# Nanobody mutations against a Nocardioides acetoacetate decarboxylase family protein

Target sequence: MAFPSPPWHLRGHLWGSLFRAEPPGERAGVFAVAFVEYRPGGTLDYSELLVARRADEGGLALRVRDLWVDSETSREGGRALWDLPKEMATFTHAPGGLGLVDRTFWSAADGGGQPLATAEFLDTSALALRGPLRGSTRQPTLAAGTRVATVQGSARGLPALAHWSFDARGPLGWLAGRHPFLSFRLRDFAVTFE

Starting nanobody sequence: EVQLVESGGGLVQPGGSLRLSCAASGRTSSLFVMAWYRQAPGKGRELVAGISGNGSTKYADSVKGRFTISRDNAKNTLYLQMNSLRPEDTAVYYCAAPLLYADPSGSGYFGVEFYWGQGTLVTVSS

Backbone model:
């Protein structure tokens, strides 16, 4: 499958939360869970559900644990270029609000129709100031190495309120019944992945 | 338990200026975002301008360059400076504050409550 060469220039919005949790067979820790809308005008446009943790205790790099997208091009490219564990999913995204307050609903199901997660967010990011955004991922490779991707750019970020529901029978069932301790919105992000 | 009281409305000729004030009282420490809305006769309420606690602002296109929103956090007062007024600015102007809250039990439930003032009438007429 053909996919764009790096770097990918992506723009959109992100709704994210942090959880304390313990997945089966892994150490307990802090996990970031986010819905992402990559909008037209970048290298690709698609929806995404991301689950990540710190790659190691001494660093700020993330290791992506789970990743679902609704673009086959994004799935193949992310797997080939950055060893990201992308799988296909379907998404419902319902934006809403009242003037300066956004109320957003998201849901996702995997390729077989198994529900993954839903979330509802409340934020005032329409008034957020633009700031820098930097990050990286470190992914193990099949050749026993490490693939590093970097993210640089900017976004308009603010704290948010969020409520999540995870299907107990699905791959995120280890998050079922948990509530985030921190939530945030990144509005109008513009980033480069390479 | 938040109360908003507007003042400063009145009759003004086209091209004139007015400054609206909104005094907030009660549990004002939770007011991060404040805004001015307006409602002309026979129309719905529309956003005029909003301001956050850190000073960022947003304006309706119809008022950009003519209106300035500001706040004095020490006095818990919101202002709207309106210059170059036009007849189409005629409306009742409302101070508003959305209060976002979460259930303190940590259950994940949350909501928003909008507090509204009683309004102050601005009439722009020859």
């Amino acid at each position: 499958m053909a996919f764009p060469s790096p770097p990918w220039h992506l723009r959109g919005h992100l709704w994210g939360s942090l959880f304390r949790a313990e997945p089966p067979g892994e150490r307990a820790g802090v996990f970031a869970v986010a819905f992402v809308e990559y909008r037209p005008g970048g290298t690709l446009d698609y929806s995404e559900l991301l689950v990540a943790r710190r790659a190691d205790e001494g660093g700020l790099a993330l290791r992506v644990r789970d990743l679902w997208v609704d673009s086959e091009t994004s799935r193949e490219g992310g797997r080939a270029l950055w060893d990201l564990p992308k799988e296909m999913a379907t998404f419902t995204h319902a934006p809403g609000g009242l003037g300066l307050v956004d109320r957003t609903f998201w849901s996702a199901a995997d390729g077989g129709g198994q529900p993954l997660a839903t979330a509802e967010f409340l934020d005032t990011s329409a008034l957020a100031l633009r700031g820098p955004l930097r990050g990286s991922t470190r992914q193990p490779t099949l050749a026993a190495g490490t693939r590093v991707a970097t993210v640089q750019g900017s976004a308009r970020g603010l704290p948010a309120l969020a409520h999540w529901s995870f299907d107990a029978r699905g791959p995120l069932g280890w998050l079922a019944g948990r509530h985030p301790f921190l939530s945030f919105r990144l509005r109008d992000f513009a980033v480069t992945f390479e | 338990e938040v109360q908003l009281v507007e003042s400063g409305g009145g009759l003004v000729q086209p091209g004139g200026s007015l400054r609206l004030s909104c005094a907030a009282s009660g549990r004002t420490s939770s007011l991060f975002v404040m805004a001015w809305y307006r409602q002309a006769p026979g129309k719905g309420r529309e956003l005029v301008a909003g301001i956050s606690g850190n000073g960022s602002t947003k304006y309706a296109d119809s008022v950009k360059g003519r209106f300035t929103i500001s706040r004095d956090n020490a006095k818990n007062t919101l202002y709207l400076q309106m210059n170059s007024l036009r007849p189409e600015d005629t409306a009742v102007y409302y101070c508003a504050a959305p209060l976002l809250y979460a259930d303190p039990s940590g259950s994940g439930y949350f909501g928003v409550e909008f507090y509204w003032g009683q309004g102050t009438l601005v009439t722009v007429s020859s």

The site on the target, an acetoacetate decarboxylase family protein, is largely hydrophobic. The binder's CDR1 and CDR2 loops meet target L100, L127 and L129, while CDR3 covers target V101 and the strands around L122 and L161. Numbering is sequential along each chain, rather than by an antibody scheme.

Every structure and binding outcome here comes from computation, not experiment. Each mutant is compared with the working design, the best sequence so far.

## L100N

True or false: would L100N cost the binder some binding?

Result: True; predicted binding falls sharply. Binder L100 rests against target V101, L122 and T124, whereas the mutant cannot be placed reliably. Polar asparagine probably suits this greasy patch poorly.

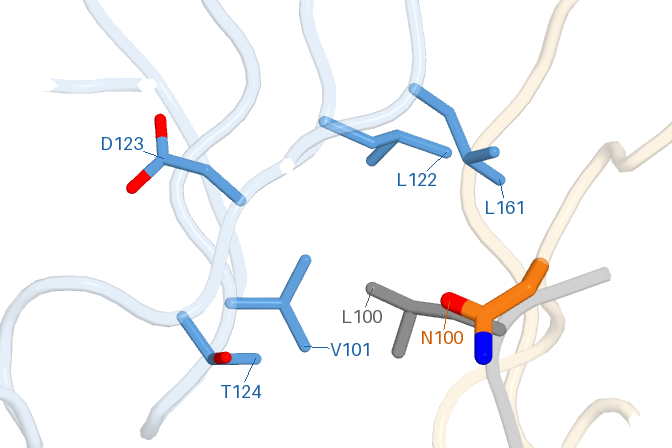
Binder L100N (old side chain gray, new orange) is shown with target V101, L122 and T124 (blue). The close-ups each come from a single predicted structure, whose polar contacts are dashed; the description keeps to bonds found in a majority of the models.

## P98L+G111L

What binding outcome is expected for P98L+G111L?

Result: Likely much impaired. Binder P98 sits against target V101, and binder G111 grazes target R103 and L122. No dependable pose emerges. Either leucine could crowd the interface or reshape CDR3, but their effects cannot be separated.

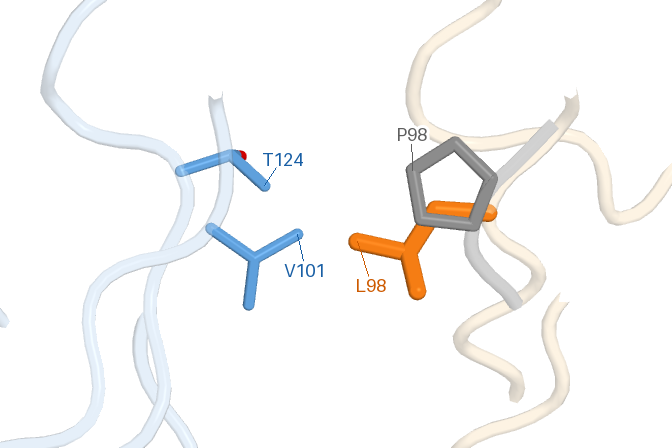
Binder P98L is overlaid on the earlier pose, beside target V101 and T124.

## K58Y+A102L

With a budget only for improved binders, does K58Y+A102L qualify?

Result: It doesn't; predicted binding goes down. Binder K58 lightly contacts target A126 and L127, and binder A102 brushes target L161. The mutant's placement is uncertain, so contacts cannot explain the loss.

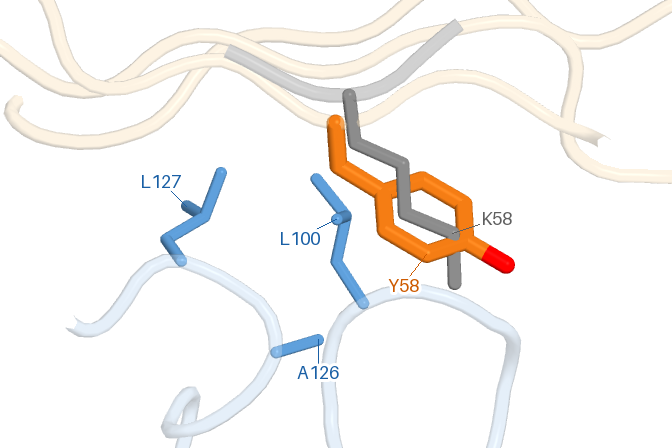
Binder K58Y is shown with target L100, A126 and L127.

## G108H

Would G108H make the complex more or less stable?

Result: About equally stable in the model, so G108 stays. This CDR3 glycine skims target A162 and H163, while histidine lies against target H163 and H179. The added contact brings no evident benefit.

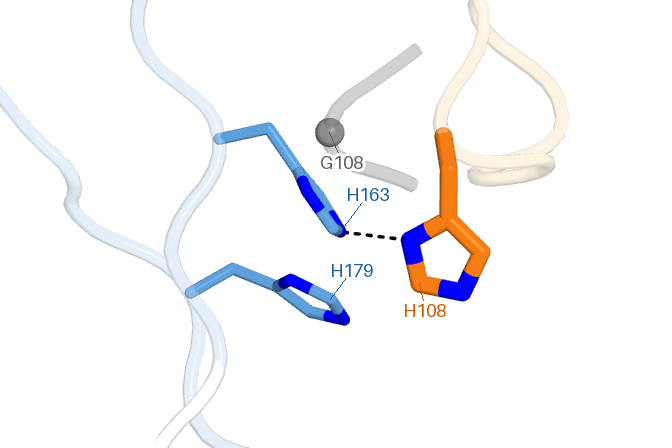
Binder G108H appears beside target H163 and H179, with the old binder overlaid on the new pose.

## S56G

True or false: would S56G weaken binding?

Result: False; predicted binding rises greatly, and S56G enters the working design. In CDR2, S56 hydrogen-bonds to the backbone of target L127 and leans on L129; glycine only grazes both. Binder F32 gains contact with target L158, while binder F114 loses its packing against target L98 and V101. Glycine's backbone freedom may let the loop settle better, outweighing the lost bond.

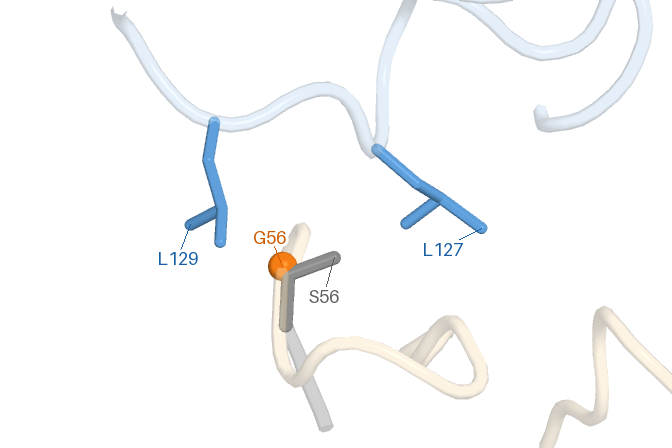
Binder S56G is shown with target L127 and L129.

## G56S+G108D

How is G56S+G108D expected to compare with the working design?

Result: Binding is likely much impaired. The restored serine only brushes target L127 and L129, and binder D108 finds no lasting partner. Binder F32 loses target L158, although binder Y37 and F114 engage target L98. Undoing S56G could account for the drop; aspartate's share is unknown.

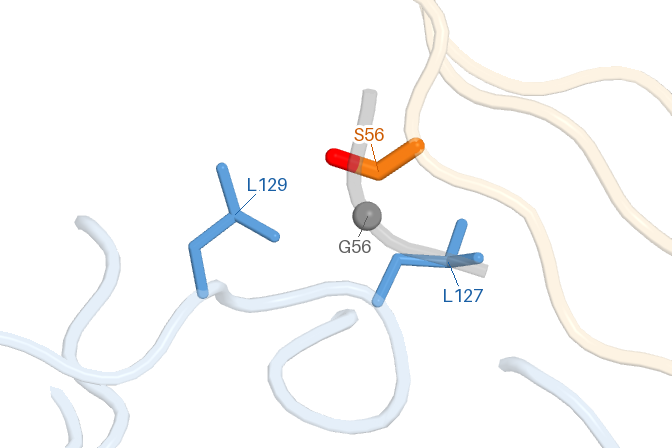
Binder G56S is shown with target L127 and L129.

## K58W

If only improvements are worth making, does K58W qualify?

Result: It doesn't; predicted binding drops steeply. In the working design, binder K58 hydrogen-bonds to the backbone of target L98. Tryptophan trades that for packing against target L100, suggesting that a slender, flexible side chain suits this loop better than a ring.

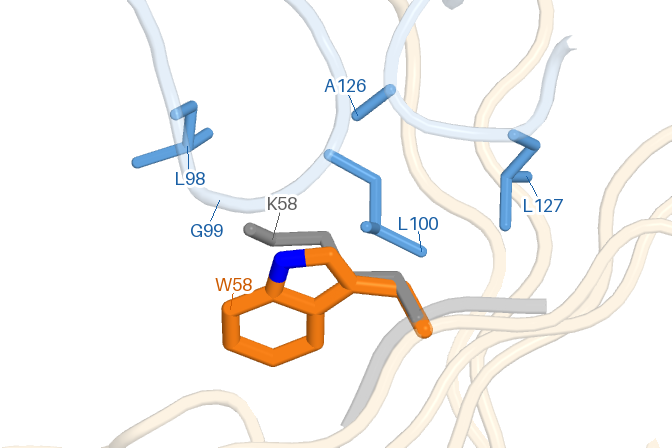
Binder K58W is shown with target L98, G99 and L100.

## G56E

Would the complex be more or less stable with G56E?

Result: Far less stable, by prediction. Binder G56 lies beside target L127 and L129, and the mutant has no trustworthy pose. Glutamate may restrict the loop while placing a charge next to leucines.

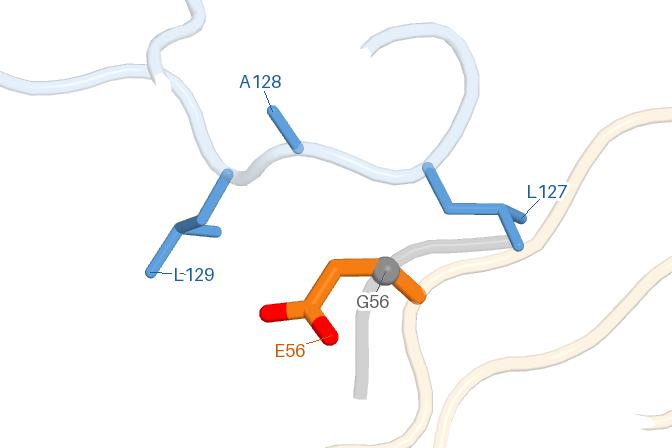
Binder G56E is shown with target L127, A128 and L129.

## G50I

True or false: would G50I reduce binding?

Result: True; the predicted loss is large. Binder G50, in CDR2, just reaches target L100 and L127. The mutant cannot be docked with confidence, perhaps because branched isoleucine has no room there.

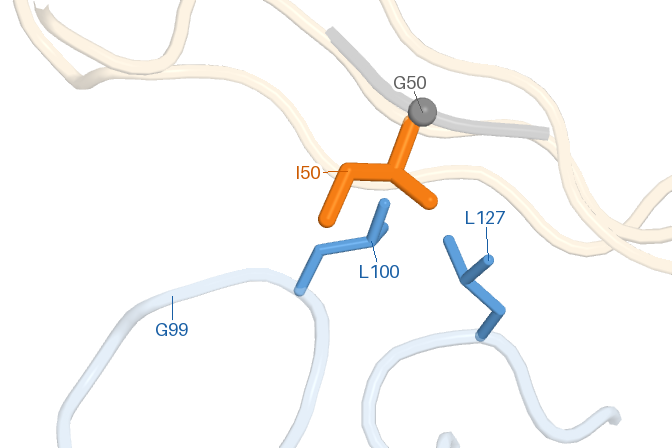
Binder G50I is overlaid on the earlier pose, beside target G99, L100 and L127.

## G56F

What is the expected effect of G56F on binding?

Result: Likely severely impaired. Glycine's light contact with target L127 and L129 gives way to an uncertain pose. Phenylalanine matches leucines chemically, so the difficulty is plausibly shape or backbone geometry.

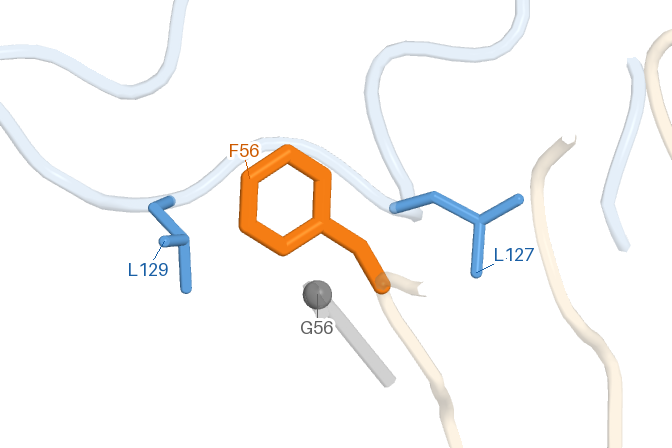
Binder G56F is shown with target L127 and L129.

## F110L+F114Y

Does F110L+F114Y earn a place in a budget reserved for gains?

Result: It does; predicted binding goes up, and both mutations are carried forward. Binder L110 keeps phenylalanine's contacts with target E120, F121, L122, L161 and A162, eases off H163, and hydrogen-bonds through its own backbone to target R103. Binder position 114 grazes target V101 either way, and binder A102 loosens from target L161. Leucine may fit the strands better, but neither mutation is tested alone.

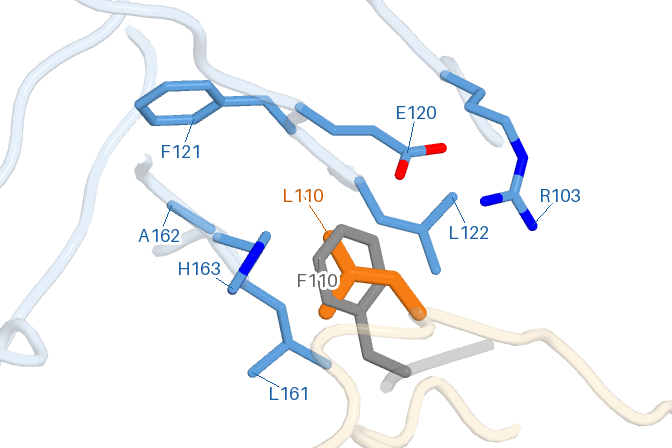
Binder F110L is shown with target R103, E120, F121, L122 and L161.

## L100Q+Y101D

Would L100Q+Y101D stabilize or destabilize the complex?

Result: The modelled complex is much less stable. Binder Q100 keeps target L161 and hydrogen-bonds to the backbone of D123, but gives up leucine's packing against target V101 and L122. Binder position 101 skims target L161 before and after. Lost hydrophobic contact would fit the L100N outcome, though the new charge may contribute.

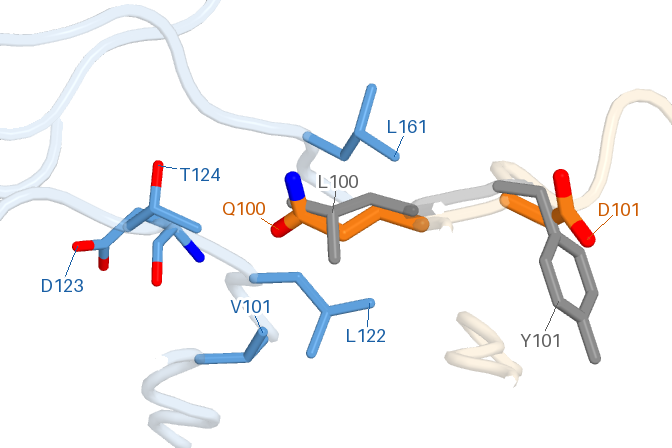
Binder L100Q+Y101D is shown with target V101, L122, D123 and L161.

## G56I

True or false: would G56I sacrifice some binding?

Result: True; predicted binding declines. Isoleucine nestles against target L127 and L129, and binder L47 and K58 engage target G99, but binder F32 loses target L158. Serine, glutamate, phenylalanine and isoleucine all trail glycine, suggesting that loop geometry matters more than local packing.

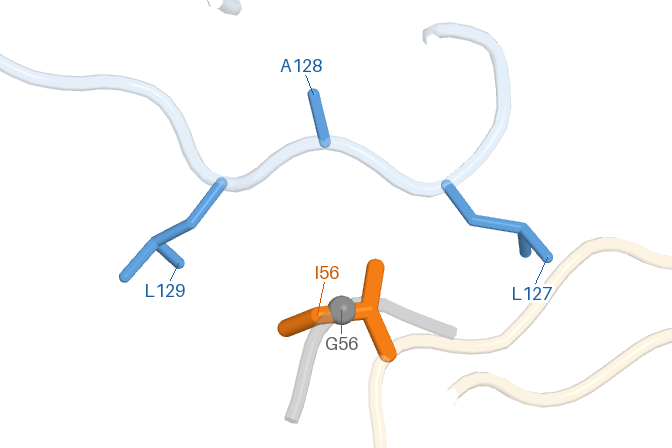
Binder G56I is shown with target L127, A128 and L129.

## S52N

How is S52N expected to bind relative to the working design?

Result: Likely better, and S52N is kept. At this CDR2 position, serine and asparagine both touch target L127 and hydrogen-bond to its backbone. The contacts therefore leave the gain unexplained.

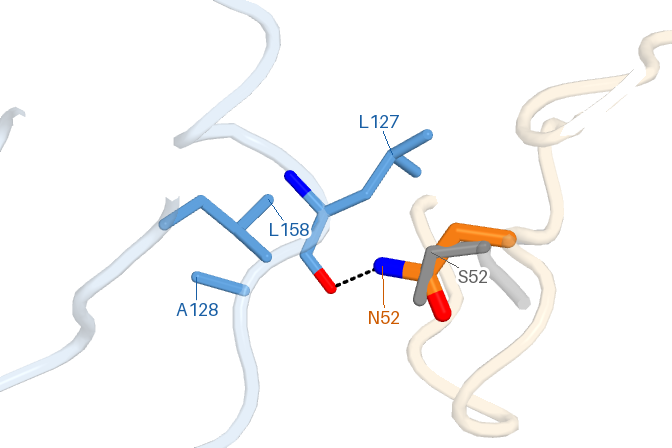
Binder S52N is shown with target L127, A128 and L158.

## P98K

With funds only for stronger binders, does P98K qualify?

Result: It doesn't; predicted binding plunges. Binder P98 sits against target L100 and V101. The mutant docks differently, its lysine forming a hydrogen bond to the backbone of target A80 and a salt bridge with D83. These apparently cannot replace the original hydrophobic fit.

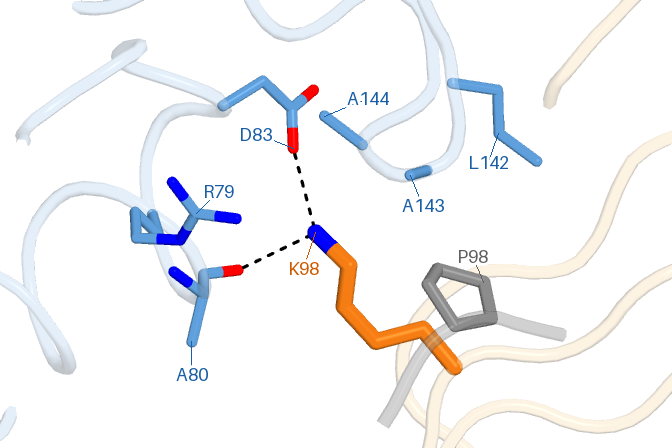
Binder P98K appears beside target R79, A80 and D83, with the old binder overlaid on the new pose.

## A102E

Would A102E leave the complex more or less stable?

Result: About equally stable, as computed, so A102 remains. Alanine brushes target L161, and glutamate brushes target L161 and A162. This CDR3 position seems peripheral enough to tolerate a charge.

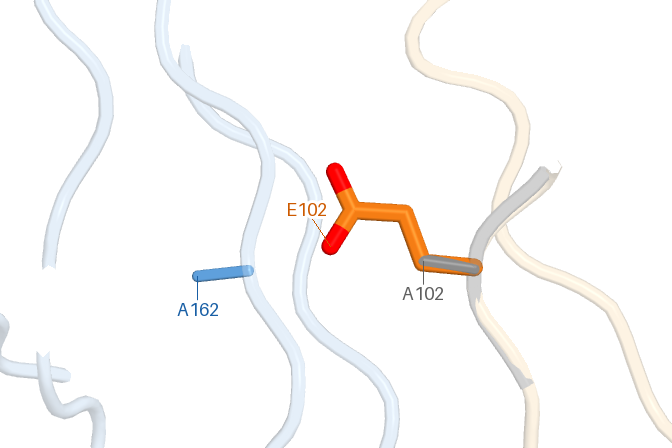
Binder A102E is shown with target A162.

## S52N+S56G+F110L+F114Y

These mutations together give the best design of the series, predicted to bind far better than the start, with a confidently modelled interface.

Final sequence: EVQLVESGGGLVQPGGSLRLSCAASGRTSSLFVMAWYRQAPGKGRELVAGINGNGGTKYADSVKGRFTISRDNAKNTLYLQMNSLRPEDTAVYYCAAPLLYADPSGSGYLGVEYYWGQGTLVTVSS

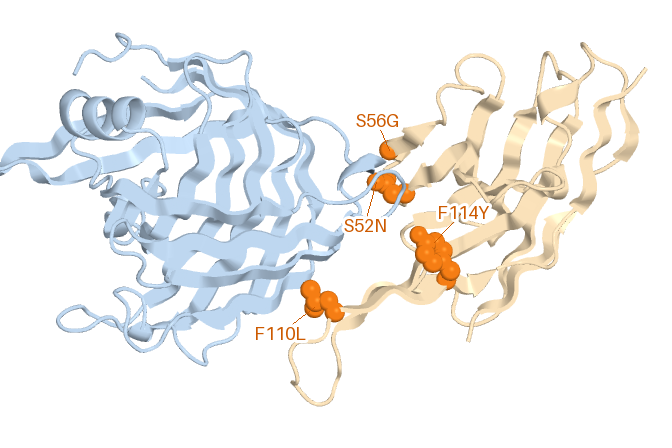
The whole final complex shows the target in pale blue, the binder in pale orange and side chains that differ from the start as orange spheres.

## What this target wants

The predictions favor a hydrophobic CDR3 core: binder P98 against target L100 and V101, binder L100 against target V101 and L122, and binder L110 across the strands bearing target L122 and L161. Leucine at 110 is supported only together with Y114. Binder F32, V33 and framework L47 extend the packing to target L158, L127 and G99, respectively.

In CDR2, they favor glycine at 50 and 56, asparagine at 52 bonding to the backbone of target L127, and lysine at 58 beside target G99.

They argue against polar replacements for binder L100, leucine or lysine at 98, bulk at 50, side chains at 56 and aromatic rings at 58, although some of that evidence comes from paired mutations. Binder G108H and A102E are tolerated without benefit. Extra contacts alone are a poor guide to predicted binding at this site.